# Substitutions in a minibinder against a PDZ domain-containing protein

The target is a PDZ domain-containing protein from Archelosauria.

Target sequence: LVYNIISYSKVTDDSQLQEVDICIPHADVTSNLTLIEAAGQICVSYWKGPYRLGCIFHHGDHIVAVNDLRTQSIDEVSLFVSRSMRKEVKLTVRRIPDSDIFHIKGCSCS

Starting binder sequence: SLRDMLQQLLAILEIQYGEGPAYQRLSDEAMSARSNREIRRAFRRFVREVEAAGEDSRMARKVYRYALRRLAREEARQAAAQGANQ

This is the structural model for those sequences.
Amino acid sequence: LVYNIISYSKVTDDSQLQEVDICIPHADVTSNLTLIEAAGQICVSYWKGPYRLGCIFHHGDHIVAVNDLRTQSIDEVSLFVSRSMRKEVKLTVRRIPDSDIFHIKGCSCS
Amino acid sequence: SLRDMLQQLLAILEIQYGEGPAYQRLSDEAMSARSNREIRRAFRRFVREVEAAGEDSRMARKVYRYALRRLAREEARQAAAQGANQ
């Protein structure tokens, strides 16, 4: 069952990275998501969101924008999330194709 | 791009295994590789180094197999595009 919380932007080359928009409740971003910088990228290192959201982040997901505002650092992600007045926050990630085999720590799906 | 994919694969391994000498060798070799064979060799070597260090190699093996599959797909696509329709 796919919720409408994940929206793939245009994918034009399946040998390349995909861009994915993920909309989740503001509280879940602040409470259940951990980011780290690795290989020059803002990466998701931990996600333990509510059961209904499932495993929406994969290992290696690279955060590139918050509410369509491009981010260059974890501090900018935190700032844009903290300034958002929306009930849900949109995170744009670049994702390697077929990455569901790379499970993030904390994820509730197998 | 291939370079972008390699960076994300490297990020996965950095998070899992840290920035030790084995990771640095992998990063340098993969990002400076001139051929897909060199990339495959770099990731295979990394798996061996993780295992030799007594660490859990499951993630390194997953990344290696993923890289092999993506490189093979790319090579097949290039062969088809170069008029291998005989």

Every structure and binding outcome described here is a computational prediction, not a measurement.

## Step 1: Leu10 to Phe and Ile12 to Leu

In the binder's first helix, Leu10 grazes target Ala39, while Ile12 rests against target His59, Gly60 and Phe102. Next to the starting design, our first baseline, the variant is predicted to bind far worse and is discarded.

Phe10 adds no contact, Leu12 loses target Gly60, and binder Ile15 slips off target Ala38 and His59. Leucine's different branching may fit poorly here, although either substitution could be responsible.

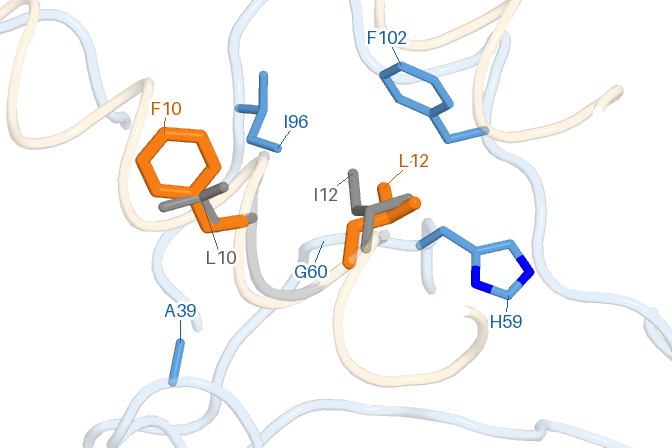
Ile12 to Leu and Leu10 to Phe, with old side chains in gray, new ones in orange, and target Ala39, His59, Gly60 and Phe102 in blue. Only one of the repeated predictions is pictured each time, with dashes for its possible hydrogen bonds; the text goes by what most predictions agree on, which may be fewer bonds.

## Step 2: Ala11 to Met

Binder Ala11, in helix 1, sets its methyl group against target Ala38. The Met11 variant behaves as a severely compromised binder in the prediction, so alanine stays.

No reliable pose emerges from which to read new contacts. The helix probably lies too close to the target here to admit a long side chain.

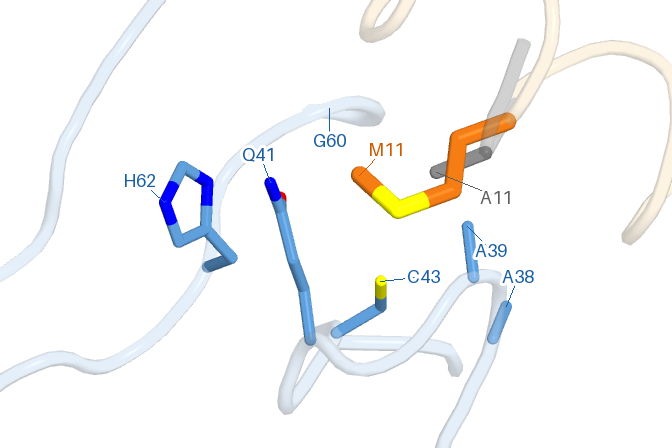
Ala11 to Met, with target Ala38, Ala39, Gln41 and Cys43.

## Step 3: Lys62 to Gln and Arg70 to Gly

In binder helix 4, Lys62 hydrogen-bonds to the backbone of target Ile101, and Arg70 leans on target Pro97. In the variant, predicted recognition of the target is essentially intact, and the baseline is unchanged.

Gln62 touches target Asp100, and the Gly70 backbone hydrogen-bonds to target Gln16. Helix 1 gains some contacts and loses others. Neither original side chain seems essential in this design.

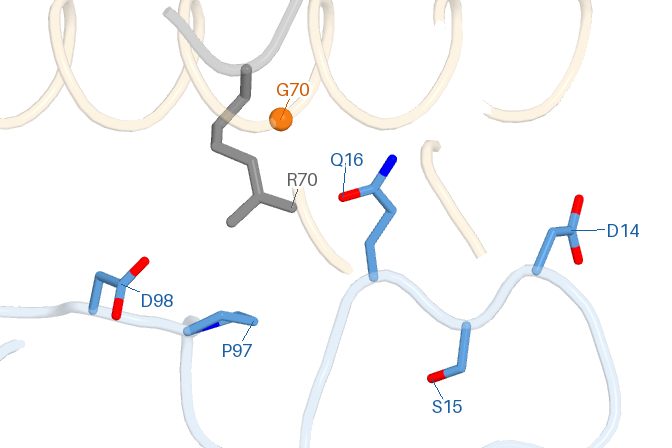
Arg70 to Gly, with target Gln16, Pro97 and Asp98.

## Step 4: Gln7 to Met and Leu9 to Met

In helix 1, binder Gln7 brushes target Ala39 and Gln41, and Leu9 just reaches target Ile96. Relative to the baseline, the pair gives a roughly equivalent predicted binder and is not adopted.

Met7 keeps the same faint contacts, and Met9 makes no lasting ones. Both positions appear peripheral at this stage, leaving little to gain or lose.

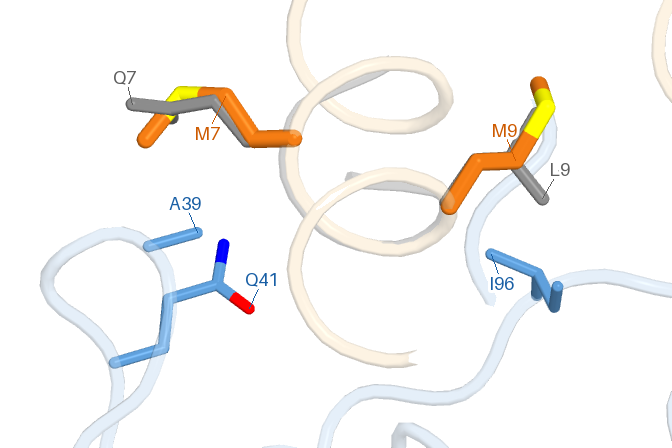
Gln7 to Met and Leu9 to Met, with target Ala39, Gln41 and Ile96.

## Step 5: Arg70 to Met and Glu74 to Ile

Two charged residues in binder helix 4 become hydrophobic: Arg70, which touches target Pro97, and Glu74, which skims target Ser15. The variant is predicted to bind about as well as the baseline, which stays in place.

Met70 finds no stable partner, but Ile74 settles against target Ser15, and binder Met5 gains target Ser15, Leu17 and Pro97. Gains and losses may simply cancel.

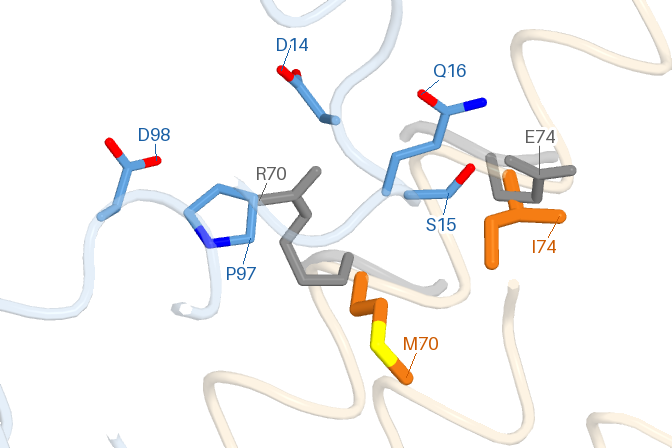
Arg70 to Met and Glu74 to Ile, with target Ser15, Gln16 and Pro97.

## Step 6: Gln8 to Leu

Binder Gln8, in helix 1, lies against target Leu17 and Ile96 and hydrogen-bonds to the backbones of Gly60 and Arg94. The Leu8 variant is modelled as a badly compromised binder and is dropped.

Leucine touches target Leu17, Gln41, His62 and Ile96, but its side chain cannot hydrogen-bond. Binder Asp4 also loses its salt bridge to target Arg94. Covering polar groups without offering them a partner is the likely cost.

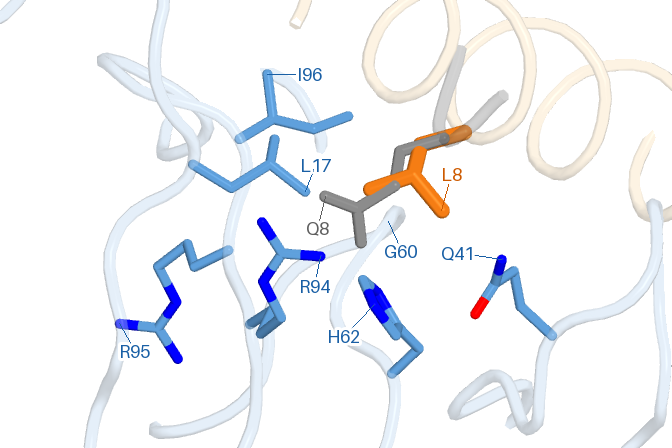
Gln8 to Leu, with target Leu17, Gly60, His62 and Arg94.

## Step 7: Glu14 to Tyr

Binder Glu14, further along helix 1, contacts target Ala38 and hydrogen-bonds to the backbone of Ala39. In the Tyr14 variant, computed recognition is much poorer, so glutamate remains.

Tyrosine lies against target Ile36 and Ala38, but the hydrogen bond is gone. A carboxylate is a good partner for a backbone NH group, and the ring's added packing apparently cannot replace it.

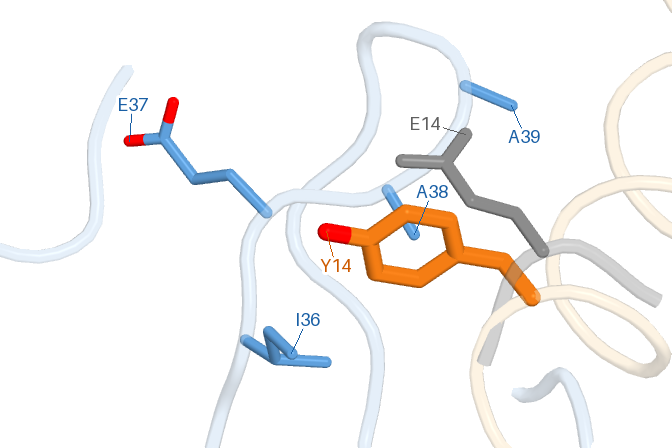
Glu14 to Tyr, with target Ile36, Glu37, Ala38 and Ala39.

## Step 8: Tyr66 to Leu and Arg73 to Val

In binder helix 4, Tyr66 touches target Ile96, Pro97 and Phe102 and hydrogen-bonds to the Pro97 backbone. Binder Arg73 forms a salt bridge with target Asp98. Relative to the baseline, the pair makes a better predicted binder, and both substitutions are carried forward.

Leu66 sits against target Ile96, Asp98 and Ser99, while Val73 has no persistent contact. In this new baseline, binder Arg70 forms a salt bridge with target Asp98 and hydrogen-bonds to Ser15 and Gln16. The smaller side chains may let the helix settle differently against these loops, but neither can be credited alone.

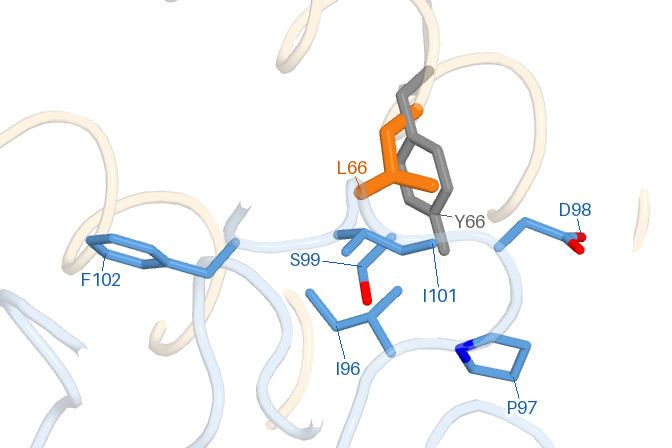
Tyr66 to Leu, with target Ile96, Pro97, Asp98, Ser99 and Phe102.

## Step 9: Ala11 to Trp

Binder Ala11, the small helix 1 residue facing target Ala38, receives the largest side chain. Next to the baseline, the variant is expected to bind far worse and is rejected.

The binder cannot be placed with confidence. As with methionine, a lack of room is the simplest interpretation.

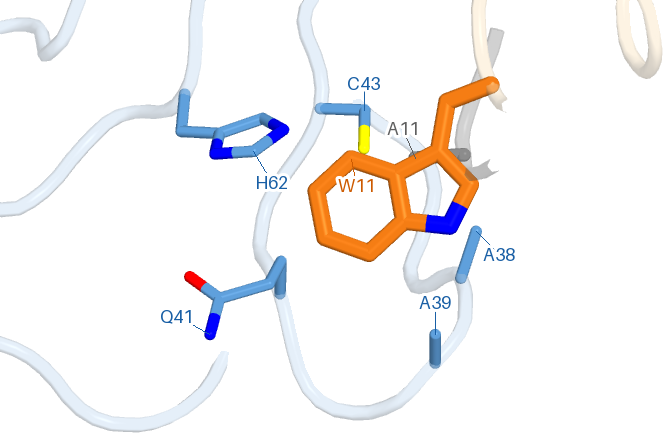
Ala11 to Trp, with target Ala38, Gln41, Cys43 and His62.

## Step 10: Gln8 to Ile and Arg77 to Tyr

Binder Gln8 now sits among target Leu17, Gln41, His62, Arg94 and Ile96, still bonded to the Gly60 and Arg94 backbones. Binder Arg77, in helix 4, grazes target Ser15. The variant behaves as a compromised binder in the prediction and is set aside.

Ile8 retains much of the packing without the hydrogen bonds, and Tyr77 makes no steady contact. The result is consistent with a need for a polar group at position 8, though the pair does not isolate it.

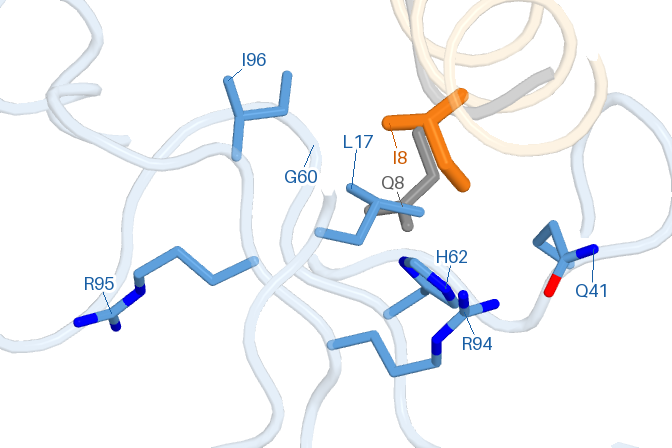
Gln8 to Ile, with target Gln41, Gly60, His62 and Ile96.

## Step 11: Gln8 to Met and Arg77 to Glu

The same binder residues change: Gln8, with its bonds to target Gly60 and Arg94, and Arg77, at the edge of target Ser15. Predicted recognition is far poorer in this variant, and the baseline holds.

Met8 spreads over target Leu17, His62, Arg94, Arg95 and Ile96, while Glu77 only brushes target Gln16. Again, broad hydrophobic contact seems a poor trade for hydrogen bonds, although the charge reversal may also contribute.

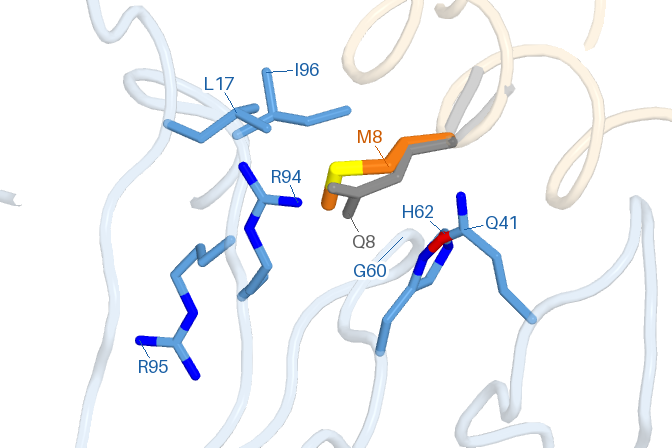
Gln8 to Met, with target Leu17, His62, Arg94, Arg95 and Ile96.

## Step 12: Leu66 to Asp

Binder Leu66 rests on the target loop at Ile96, Asp98 and Ser99. Relative to the baseline, aspartate makes a much poorer predicted binder, so leucine is kept.

The prediction yields no dependable pose. Aspartate would remove hydrophobic cover from target Ile96 and put a negative charge near target Asp98, both plausible penalties.

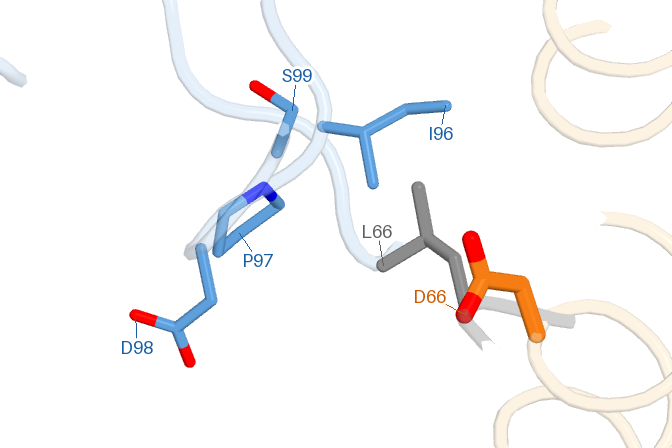
Leu66 to Asp, with target Ile96, Pro97, Asp98 and Ser99.

## Step 13: Glu14 to Asp and Arg70 to Lys

Both substitutions preserve charge. Binder Glu14 engages target Ala38 and Ala39, while Arg70 links target Ser15 and Gln16 with Ile96, Pro97 and Asp98. Next to the baseline, the variant is computed to bind far worse, and neither change is kept.

Asp14 retains glutamate's contacts. Lys70 keeps the salt bridge to target Asp98 and bonds to the Asp14 and Pro97 backbones of the target, but loses Ser15, Gln16 and Ile96. Arginine's broad, flat guanidinium group may matter beyond its charge, although the shorter side chain at binder position 14 could share the blame.

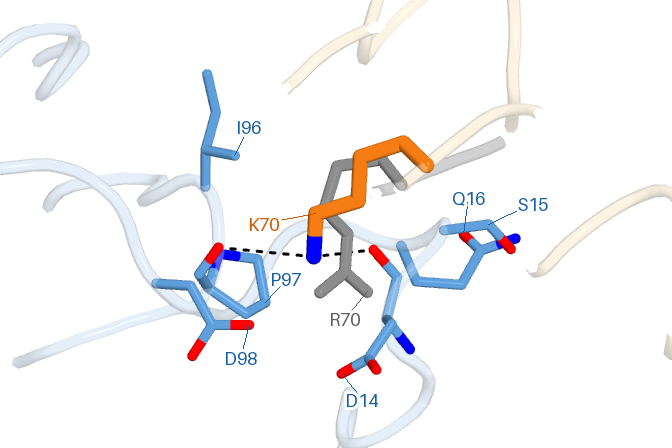
Arg70 to Lys, with target Asp14, Gln16, Pro97 and Asp98.

## Step 14: Arg70 to Ile and Arg77 to Ala

Binder Arg70 spans the target loops bearing Gln16 and Asp98, whereas Arg77 scarcely reaches target Ser15. The variant is modelled as a severely compromised binder, so both arginines stay.

No trustworthy pose is found. Isoleucine offers neither a salt bridge nor side-chain hydrogen bonds, making position 70 the likelier cause. Its tolerance in steps 3 and 5 belongs to an earlier baseline, in which the arginine does much less.

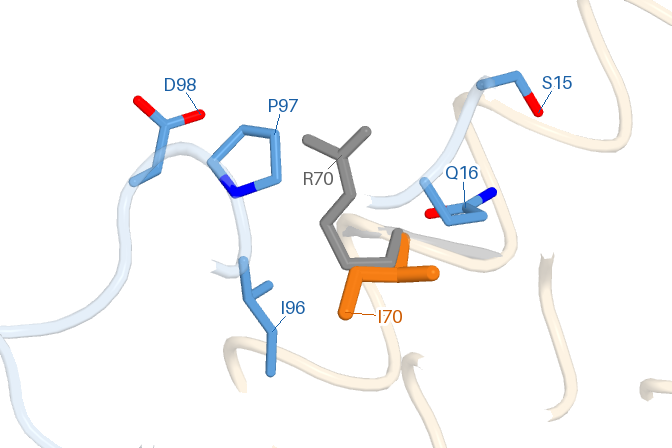
Arg70 to Ile, overlaid on the baseline pose, with target Ser15, Gln16 and Asp98.

## Step 15: Met5 to Leu and Gln8 to Thr

In helix 1, binder Met5 touches target Gln16 and Ile96, and Gln8 bonds to the backbones of target Gly60 and Arg94. In this variant, predicted recognition is better, and it becomes the baseline.

Leu5 keeps methionine's partners. Thr8 gives up the backbone bonds but hydrogen-bonds to target Gln41 and nestles against Gly60, His62 and Ile96. Binder Ile15 gains target Ala38 and Cys43. Threonine may suit this partly polar site by combining a hydroxyl with compact packing, though its effect cannot be separated from that of Leu5.

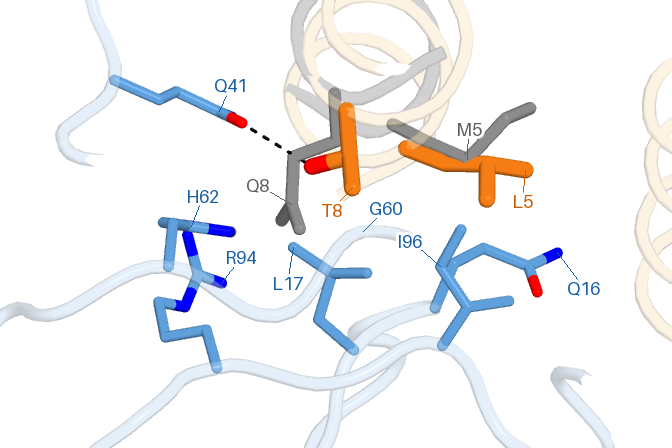
Gln8 to Thr and Met5 to Leu, with target Gln16, Gln41, His62 and Ile96.

## Step 16: Ala11 to Gly

This substitution removes the methyl group that binder Ala11 presses against target Ala38. Relative to the baseline, glycine makes a better predicted binder and is carried forward.

Gly11 only skims target Ala38, Ala39 and Cys43. Binder Ile15 trades target Ala38 and Cys43 for Ser45, and binder Arg69 gains a hydrogen bond to the backbone of target Asp98. Glycine usually costs helix stability, but relief of crowding may outweigh that here, which also fits the methionine and tryptophan results.

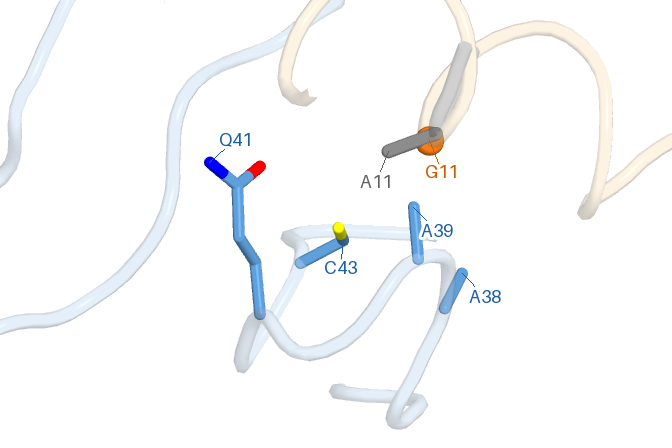
Ala11 to Gly, with target Ala38, Ala39, Gln41 and Cys43.

## Step 17: Gln7 to Tyr and Arg70 to Glu

Binder Gln7 now lies against target Ala39 and Gln41 and bonds to the Ala39 backbone. Binder Arg70 holds target Gln16, Ile96, Pro97 and Asp98. The variant is predicted to bind far worse than the baseline and is discarded.

Its placement is too uncertain to assign contacts. Glu70 would probably repel target Asp98, and Tyr7 may forfeit glutamine's hydrogen bond.

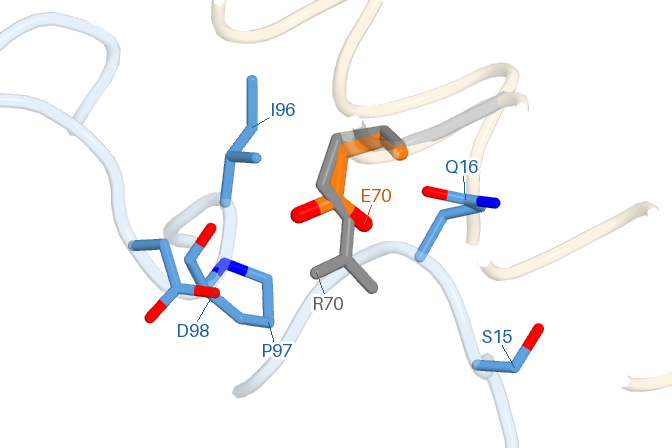
Arg70 to Glu, overlaid on the baseline pose, with target Gln16, Pro97 and Asp98.

## Step 18: Leu5 to Met and Arg70 to Gln

Binder Leu5, against target Gln16 and Ile96, reverts to methionine, while Arg70, the partner of target Gln16 and Asp98, becomes neutral but stays polar. The variant behaves as a heavily compromised binder in the prediction, and the baseline stands.

Again there is no reliable pose. Since earlier baselines accommodate Met5, losing arginine's charge and reach is the more likely explanation.

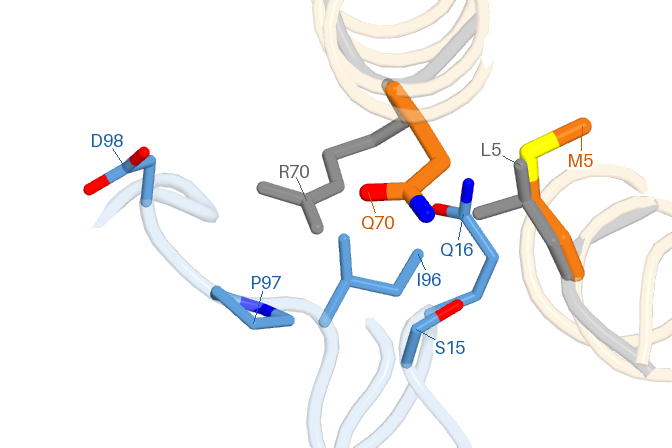
Arg70 to Gln and Leu5 to Met, overlaid on the baseline pose, with target Gln16, Ile96 and Asp98.

## Step 19: Thr8 to Leu

Binder Thr8 hydrogen-bonds to target Gln41 and touches Gly60, His62 and Ile96. In the Leu8 variant, computed recognition is much poorer, so threonine stays.

Leucine reaches target Leu17, Gln41, His62, Arg94, Arg95 and Ile96 but loses the hydrogen bond. Like step 6, this single substitution suggests that a polar partner matters more here than wider packing.

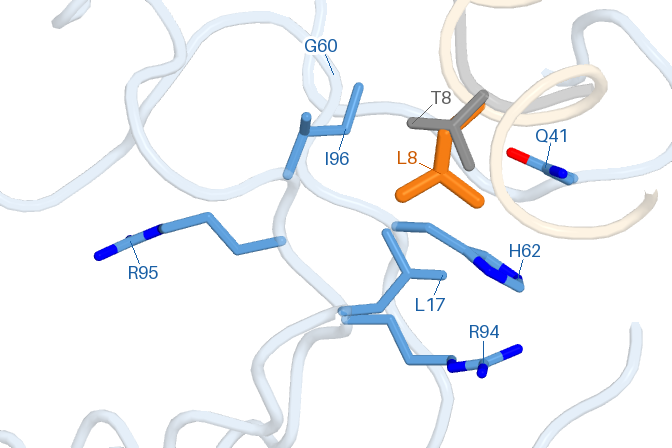
Thr8 to Leu, with target Gln41, Gly60, His62 and Ile96.

## The final design

The best design is the baseline from step 16, predicted to bind far better than the start. It carries Met5 to Leu, Gln8 to Thr, Ala11 to Gly, Tyr66 to Leu and Arg73 to Val, and its interface is modelled with confidence.

Final binder sequence: SLRDLLQTLLGILEIQYGEGPAYQRLSDEAMSARSNREIRRAFRRFVREVEAAGEDSRMARKVYRLALRRLAVEEARQAAAQGANQ

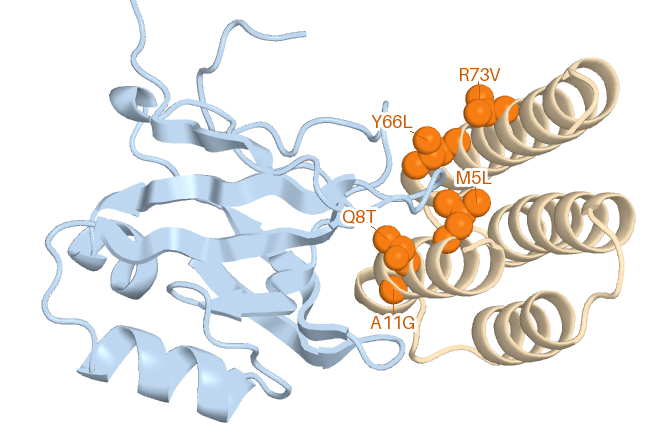
The final complex, with the target in pale blue, the binder in pale orange, and side chains that differ from the start as orange spheres.

## What this target wants from a binder

The predictions favor an interface carried by binder helices 1 and 4. In helix 1, they favor a hydrogen-bonding residue at position 8, best seen as threonine alongside Leu5, and minimal bulk at position 11, where glycine surpasses alanine. They also support keeping Glu14 against the backbone of target Ala39 and, less certainly, Ile12 against target His59 and Gly60.

In helix 4, they favor a hydrophobic residue such as leucine at position 66, covering target Ile96. Once Leu66 and Val73 are present, arginine appears preferred at position 70, where it links target Gln16 and Asp98. Every later replacement fares far worse, though each comes with a second substitution.

The predictions argue against hydrophobic side chains at binder position 8, large ones at 11, tyrosine at 14, and negative charge facing target Asp98.